Biochemist: The target is the aryl-sulfate sulfotransferase from an unclassified Hyphomicrobium: MAKSAVTRPIKRSFSIGGHRTSISLEADFWSALKEVAARERLPLAKLVATIDQSRGEAGLSSAVRIWLLKYFQDRAPNSKA

The starting antibody Fv, numbered sequentially along each chain, is: VH: QVQLKESGPGLVAPSQSLSITCTVSGFSLTDPEDNWVRQPPGKGLEWLGMIDSSGKTGYNSALKSRLSISKDNSKSQVFLKMNSLHTDDTARYYCARTPSGALAYWGQGTTLTVSS VL: DIQMTQSPASLSASVGETVTITCRASGNIYKRLAWYQQKQGKSPQLLVYYAVLLADGVPSRFSGSGSGTQYSLKINSLQPEDFGSYYCQHYDNYPYTFGGGTKLEIK

Modelled complex:
């Protein structure tokens, strides 16, 4: 049985708008981010850029986690009417 | 760079069938989706249907019974067929290609006139 | 099927003004929305995808916004070359559908 383990955050860097940006996410969040990028048919960096544009004062890693939570909540079966 | 060019019959009588070919050239996109869109004279854009890299199709619900989209990957061609033409089918027909659902690459379009 | 309601159908504005075009979807399209510009006699050209991302080469005076069922295209500091027709289109699930279009006329 293969399962995702909860691990320490993994740091990865991106080029966004011509600037290097780093985010640190746990493995399950990296997997979720890649899954969303595939669903939306966006390069991972473009998806992170859309989150970065809307994050306000939040740190980018925290904004990504919250954004992912809301993404899946909004698409859950039986969303509130 | 990706280029698309539509070719079709130009003028067709009512009740006949249409066949339009989209020829794609240049560098290919990863997992491309080819779409057909039409525009009647002086009117807006109407999505007709698509075919993806696996051969799966989707169609405009109002036109589904008259439409068929297919492709020949060895020739880099996508085909639109439409049966039972009416004068209302007079339009410019475009093929468009996308990796993401948003139509990034468009052909120049080809005009179909349906007239007695 | 999702219906796209685009407004206004036509719009007249002067060079230098800011204009906004709106689209409402009949159900949630999850930001899977594109905007196109079509100049007379030409093929449509992609301006915005995923509601907010500018296509390559599109001037920064264009911006898209929205989520859920409500979306907008804004053109700041209108230029003469912005004259033409604009269409929204969702690409959430098949069938895809276009809005009815907005004809932008420069006064």

Structural biologist: All structures and binding effects here are computed predictions, not experimental measurements.

Biochemist: With the starting design as the reference, characterise the binding outcome of light-chain Y49L.

Structural biologist: This framework tyrosine rests against target L42. Predicted binding is greatly impaired, and the mutant cannot be placed reliably on the target. Leucine is still hydrophobic, so the site probably depends on the ring's size and shape.

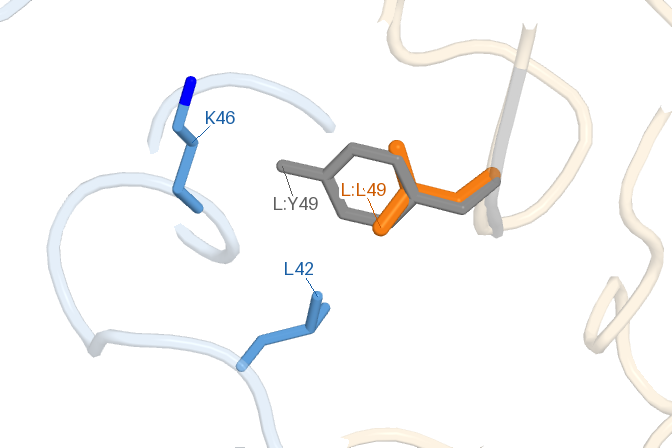
Light-chain Y49L on the earlier pose near target L42 and K46, with the old side chain gray, the new one orange and target residues blue. Only one of the repeated predictions is pictured each time, with dashes for its possible hydrogen bonds; the text counts only contacts that most of the models share.

Biochemist: Say we engineer light-chain R32K into the binder. Gain, loss, or no real change in binding?

Structural biologist: This CDR-L1 arginine forms a salt bridge with target E40, while lying near the like-charged target R75. A predicted loss, with no dependable bound arrangement. Lysine keeps the charge, which suggests that arginine's reach or its broader hydrogen-bonding group matters.

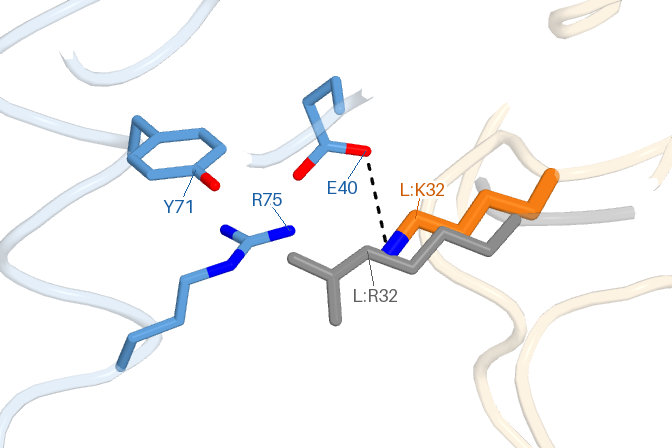
Light-chain R32K with target E40, Y71 and R75.

Biochemist: Can you tell me if heavy-chain L29D makes this a weaker binder?

Structural biologist: That CDR-H1 leucine has no consistent contact with the target. Not weaker in the prediction, just about equivalent. The aspartate makes no lasting contact either, which probably explains the indifference. The reference stays.

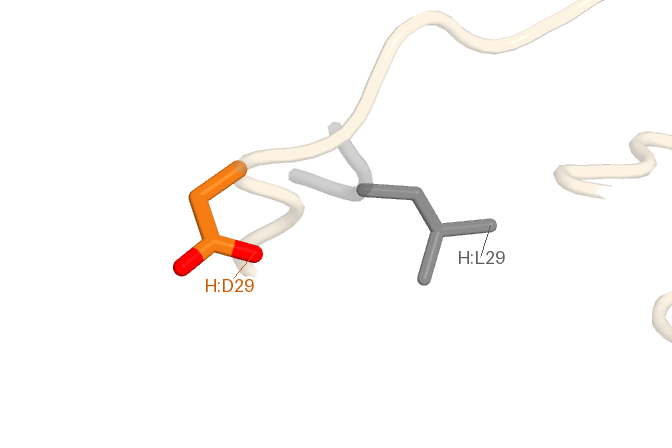
Heavy-chain L29D, with the old binder laid onto the new pose and no target residue close enough to show.

Biochemist: Would heavy-chain S100E + light-chain Y30G outcompete the reference for the target?

Structural biologist: The serine, in CDR-H3, lies against target R41 and hydrogen-bonds to it through its own backbone. The tyrosine, in CDR-L1, covers target D74 and R75. No, the mutant is predicted to lose badly, and no convincing complex emerges. Glycine would remove the ring's packing, but this pair alone cannot show which substitution is responsible.

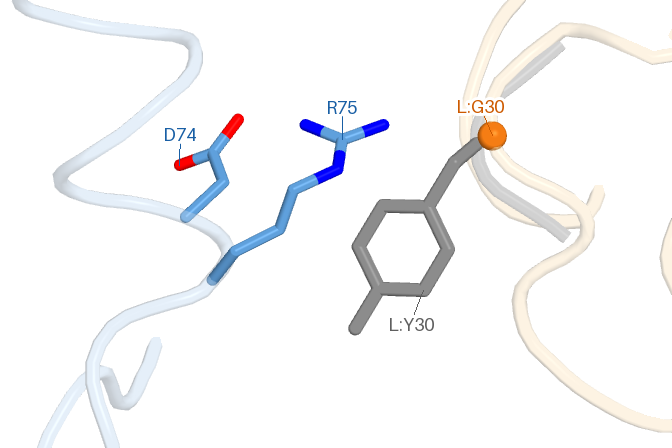
Light-chain Y30G with target D74 and R75.

Biochemist: Characterise the outcome of heavy-chain P99V + G101R.

Structural biologist: Both original CDR-H3 residues only graze target R41. Predicted binding improves, and this becomes the reference. The valine has no stable contact, while the new arginine lies against target R41, and heavy-chain S100 gains a hydrogen bond to that residue's backbone. Arginines can stack despite their like charges, and removing proline may let the loop adjust, but the two contributions cannot be separated.

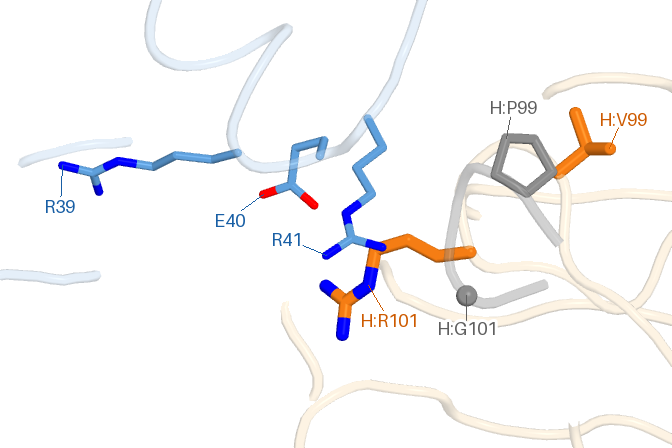
Heavy-chain P99V + G101R with target R39, E40 and R41.

Biochemist: Say we introduce heavy-chain S100G + light-chain L53W. Gain, loss, or no real change?

Structural biologist: The serine bonds to the backbone of target R41, and the CDR-L2 leucine sits against target L42 and T50. A computed loss. Glycine merely brushes target R41. Tryptophan meets target K46, A49 and T50, hydrogen-bonding to the last, but the position no longer covers target L42, and light-chain V52 loses its contact with target T50. Either the missing serine bond or the bulky ring could be at fault.

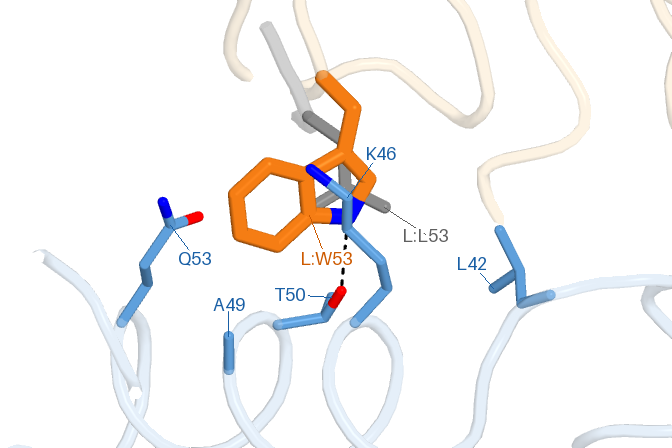
Light-chain L53W with target L42, K46, A49, T50 and Q53.

Biochemist: I wonder whether light-chain Y49A makes the binder weaker.

Structural biologist: The tyrosine still leans on target L42. Yes, it is predicted to be much weaker, with no trustworthy placement on the target. Both alanine and leucine fall short here, consistent with a need for the aromatic side chain.

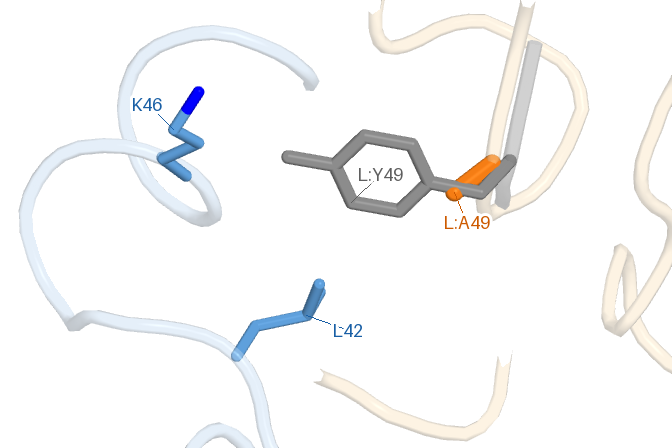
Light-chain Y49A with target L42 and K46.

Biochemist: Would light-chain Y50L + L53V outcompete the reference?

Structural biologist: In CDR-L2, the tyrosine spans target E40, L42 and T50, and the leucine shares the latter two. No, it is expected to lose by a wide margin. The modelled complex is too uncertain to read contacts from. Shrinking both side chains plausibly leaves this patch poorly filled, though neither can be blamed individually.

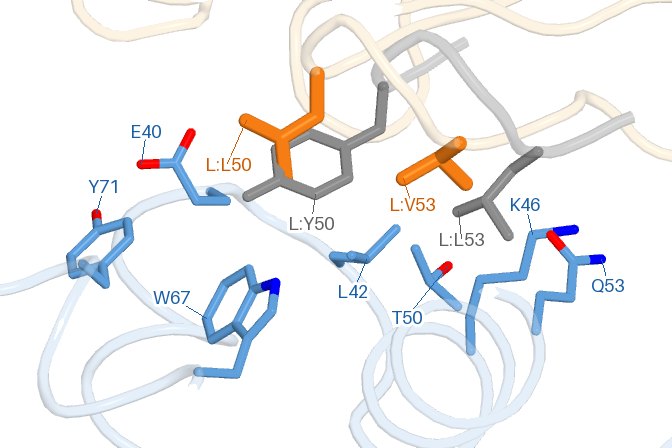
Light-chain Y50L + L53V with target residues including E40, L42 and T50.

Biochemist: How would you characterise the outcome of light-chain D56E?

Structural biologist: This CDR-L2 aspartate has no regular partner on the target. Predicted binding is essentially unchanged. Glutamate finds no partner either, so a longer side chain of the same charge apparently adds nothing, and it is not carried forward.

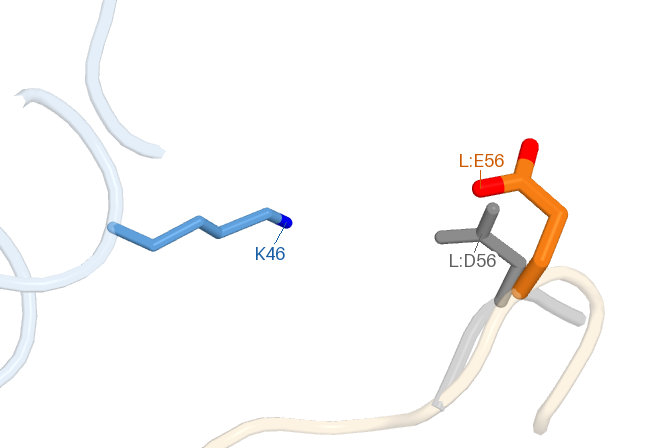
Light-chain D56E with target K46.

Biochemist: Say we engineer in heavy-chain S100E alone. Gain, loss, or no real change?

Structural biologist: The serine hydrogen-bonds to the backbone of target R41. A predicted gain, giving a new reference. Glutamate settles against target P43 and K46 and forms a salt bridge with the lysine, which also gains a hydrogen bond from light-chain Y49. Charge pairing is the likely benefit. That casts suspicion on light-chain Y30G in the earlier pair, although the neighbouring CDR-H3 residues have changed since.

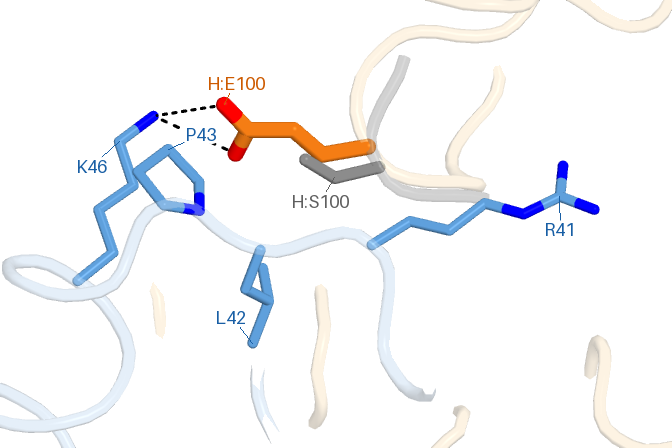
Heavy-chain S100E with target R41, L42, P43 and K46.

Biochemist: Can you tell me if heavy-chain E100G weakens binding?

Structural biologist: That glutamate touches target P43 and pairs with target K46. Yes, modelled binding is far weaker. Glycine only skims target E40, R41 and L42, and light-chain Y49 loses its bond to target K46. Heavy-chain E33 and R101 gain packing against target R41 and E40 respectively, but this apparently cannot replace the interactions with the lysine.

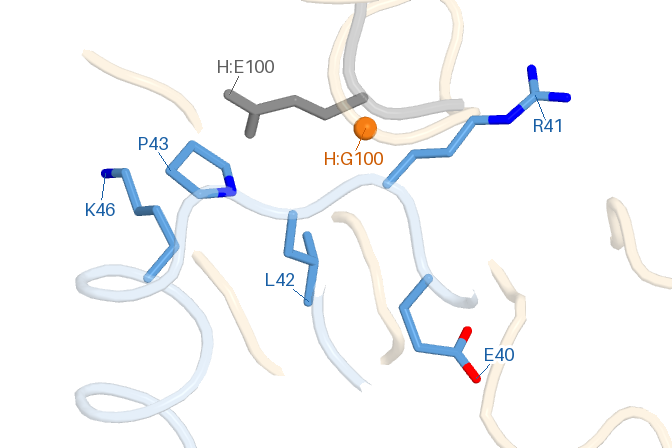
Heavy-chain E100G with target E40, R41, L42, P43 and K46.

Biochemist: Would the light-chain K31L mutant outcompete the reference?

Structural biologist: This CDR-L1 lysine makes no persistent target contact. Yes, the prediction suggests it would, and it becomes the reference. Leucine just brushes target W67, and light-chain V52 gains contact with target Q53. A nonpolar residue may suit the tryptophan's surroundings better than a charge, but such light contact does not fully explain the gain.

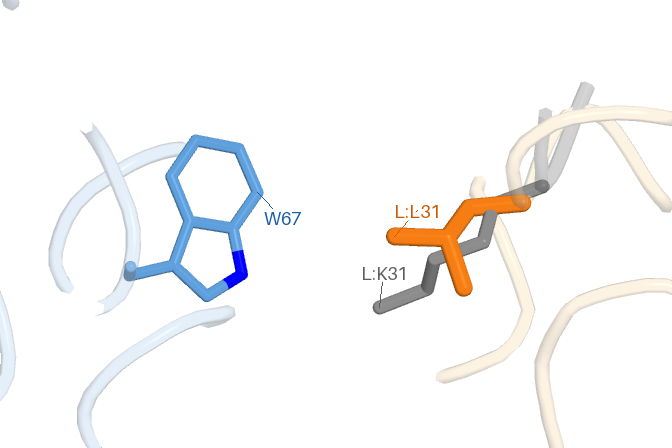
Light-chain K31L with target W67.

Biochemist: Characterise the binding outcome of light-chain Y49R + V52A.

Structural biologist: The tyrosine now hydrogen-bonds to target K46, and the CDR-L2 valine rests on target T50 and Q53. Computed binding is severely impaired, with no well-defined complex. Arginine might repel the target lysine, and alanine offers less packing surface, but their effects are confounded.

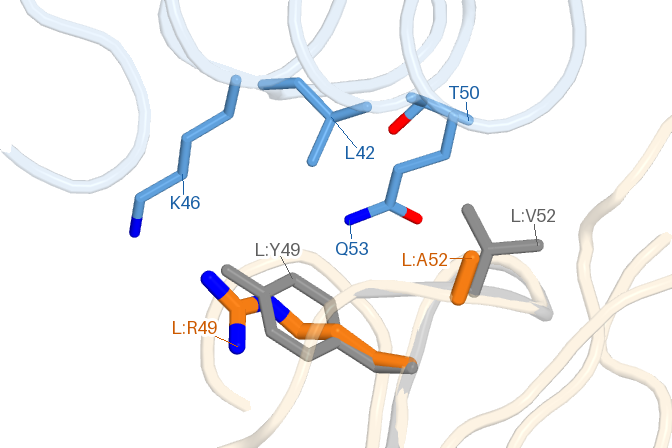
Light-chain Y49R + V52A with target L42, K46, T50 and Q53.

Biochemist: Suppose we put in heavy-chain R101W. Gain, loss, or no real change?

Structural biologist: The arginine lies against target R41, positive charge beside positive charge. A large predicted loss. Tryptophan keeps contact with target R41 and hydrogen-bonds to the backbone of target E40, while light-chain Y49 regains contact with target L42. However, heavy-chain E100 loses its packing against target K46, so the rigid ring may shift the loop unfavourably.

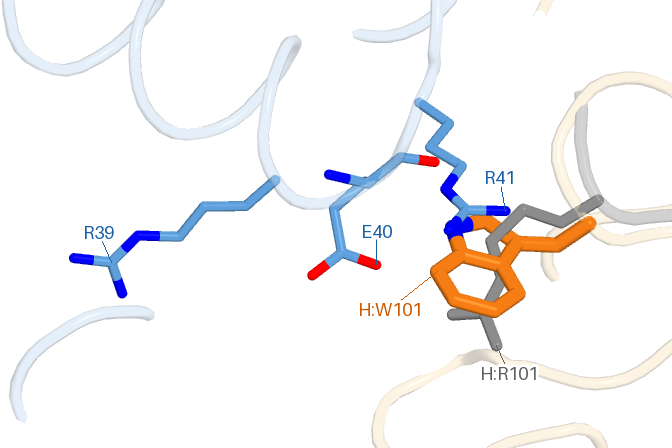
Heavy-chain R101W with target R39, E40 and R41.

Biochemist: I wonder whether heavy-chain E100S + light-chain N28H gives a weaker binder.

Structural biologist: The glutamate engages target P43 and K46, and the CDR-L1 asparagine hydrogen-bonds to target D74. Yes, weaker in the prediction. Serine returns to the backbone of target R41, and histidine touches target A81. Light-chain Y30 loses target D74, light-chain Y49 trades its bond to target K46 for contact with target L42, and light-chain L53 picks up target K46. Losing the salt bridge probably contributes, given the earlier single substitutions, but the histidine may matter too.

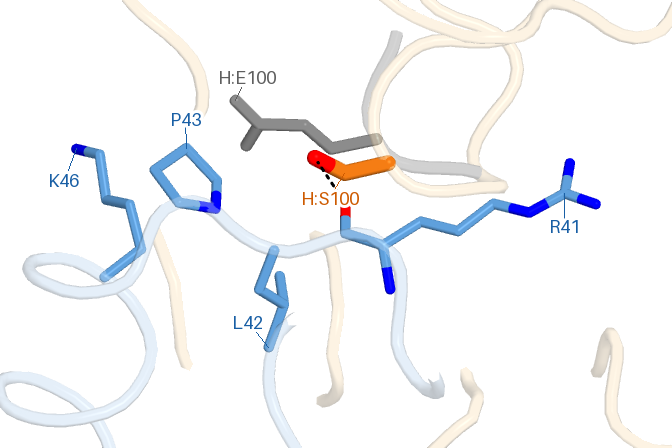
Heavy-chain E100S with target R41, L42, P43 and K46.

Biochemist: Would heavy-chain R101Y outcompete the reference?

Structural biologist: Again, the arginine sits alongside target R41. No, the mutant is expected to lose heavily. Tyrosine contacts target E40 and R41 and hydrogen-bonds to the latter. As with tryptophan, light-chain Y49 gains target L42 while heavy-chain E100 loses its packing against target K46. I infer that a flexible arginine accommodates the neighbouring glutamate better than either ring does.

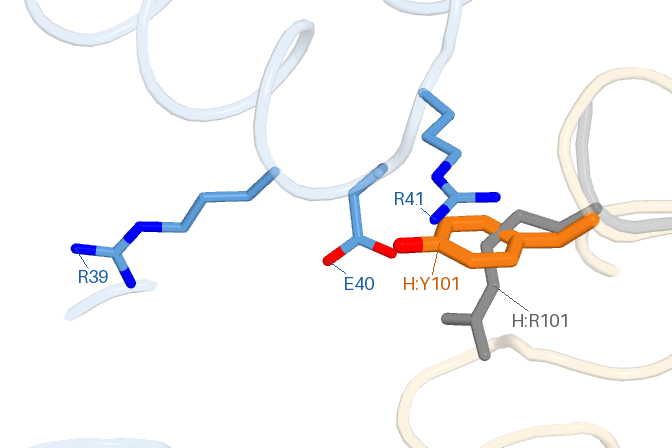
Heavy-chain R101Y with target R39, E40 and R41.

Biochemist: Characterise the outcome of light-chain Y50K.

Structural biologist: This tyrosine covers target E40, L42 and T50. Predicted binding is greatly impaired, and the mutant finds no credible position on the target. Lysine could in principle pair with target E40, but the patch seems to need a broad ring more than a complementary charge.

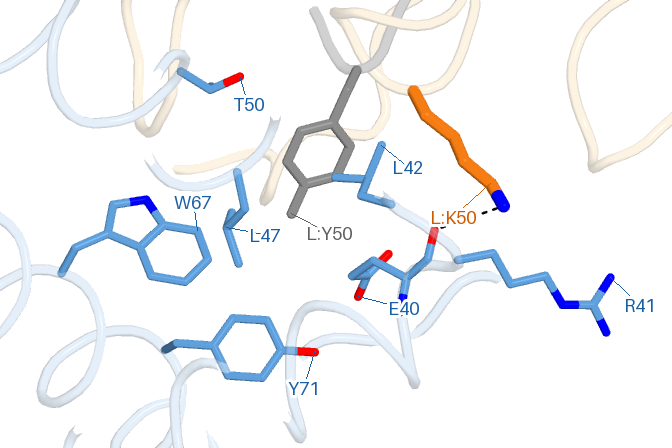
Light-chain Y50K with target residues including E40, L42 and T50.

Biochemist: Which design comes out best overall?

Structural biologist: The one carrying heavy-chain P99V + S100E + G101R and light-chain K31L. Its predicted binding is far better than the starting design's, with moderate confidence in the modelled interface. Its sequence is: VH: QVQLKESGPGLVAPSQSLSITCTVSGFSLTDPEDNWVRQPPGKGLEWLGMIDSSGKTGYNSALKSRLSISKDNSKSQVFLKMNSLHTDDTARYYCARTVERALAYWGQGTTLTVSS VL: DIQMTQSPASLSASVGETVTITCRASGNIYLRLAWYQQKQGKSPQLLVYYAVLLADGVPSRFSGSGSGTQYSLKINSLQPEDFGSYYCQHYDNYPYTFGGGTKLEIK

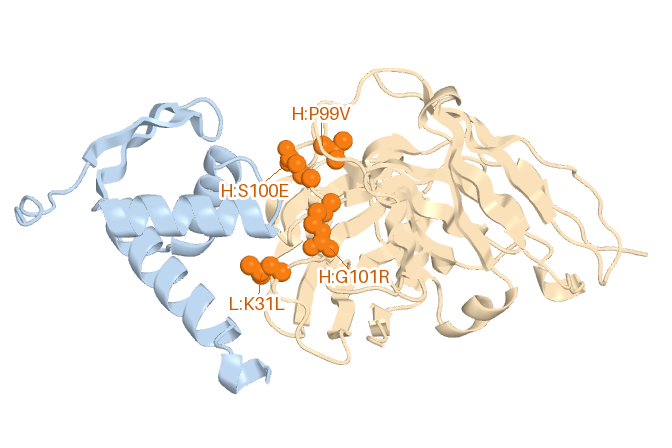
The whole final complex, with the target pale blue, the binder pale orange and side chains that differ from the start as orange spheres.

Biochemist: So what does this target want from a binder?

Structural biologist: The predictions favour a packed centre around target L42 and T50, ringed by charge pairs. At the centre, they favour tyrosines at light-chain 49 and 50, the first bonding to target K46 and the second covering the patch. Light-chain V52 and L53 add aliphatic packing, though they are only varied alongside other substitutions.

Around that centre, they favour glutamate at heavy-chain 100 for target K46, arginine at light-chain 32 for target E40, arginine at heavy-chain 101 against target R41, and leucine over lysine at light-chain 31 near target W67. Heavy-chain E33 pairs with target R41, light-chain N28 bonds to target D74, and light-chain Y30 covers target D74 and R75, but their individual importance is not established.

The predictions argue against replacing the central tyrosines with smaller or positive side chains, against glycine at heavy-chain 100, and against large aromatics at heavy-chain 101, even when those add a hydrogen bond and remove an apparent charge repulsion.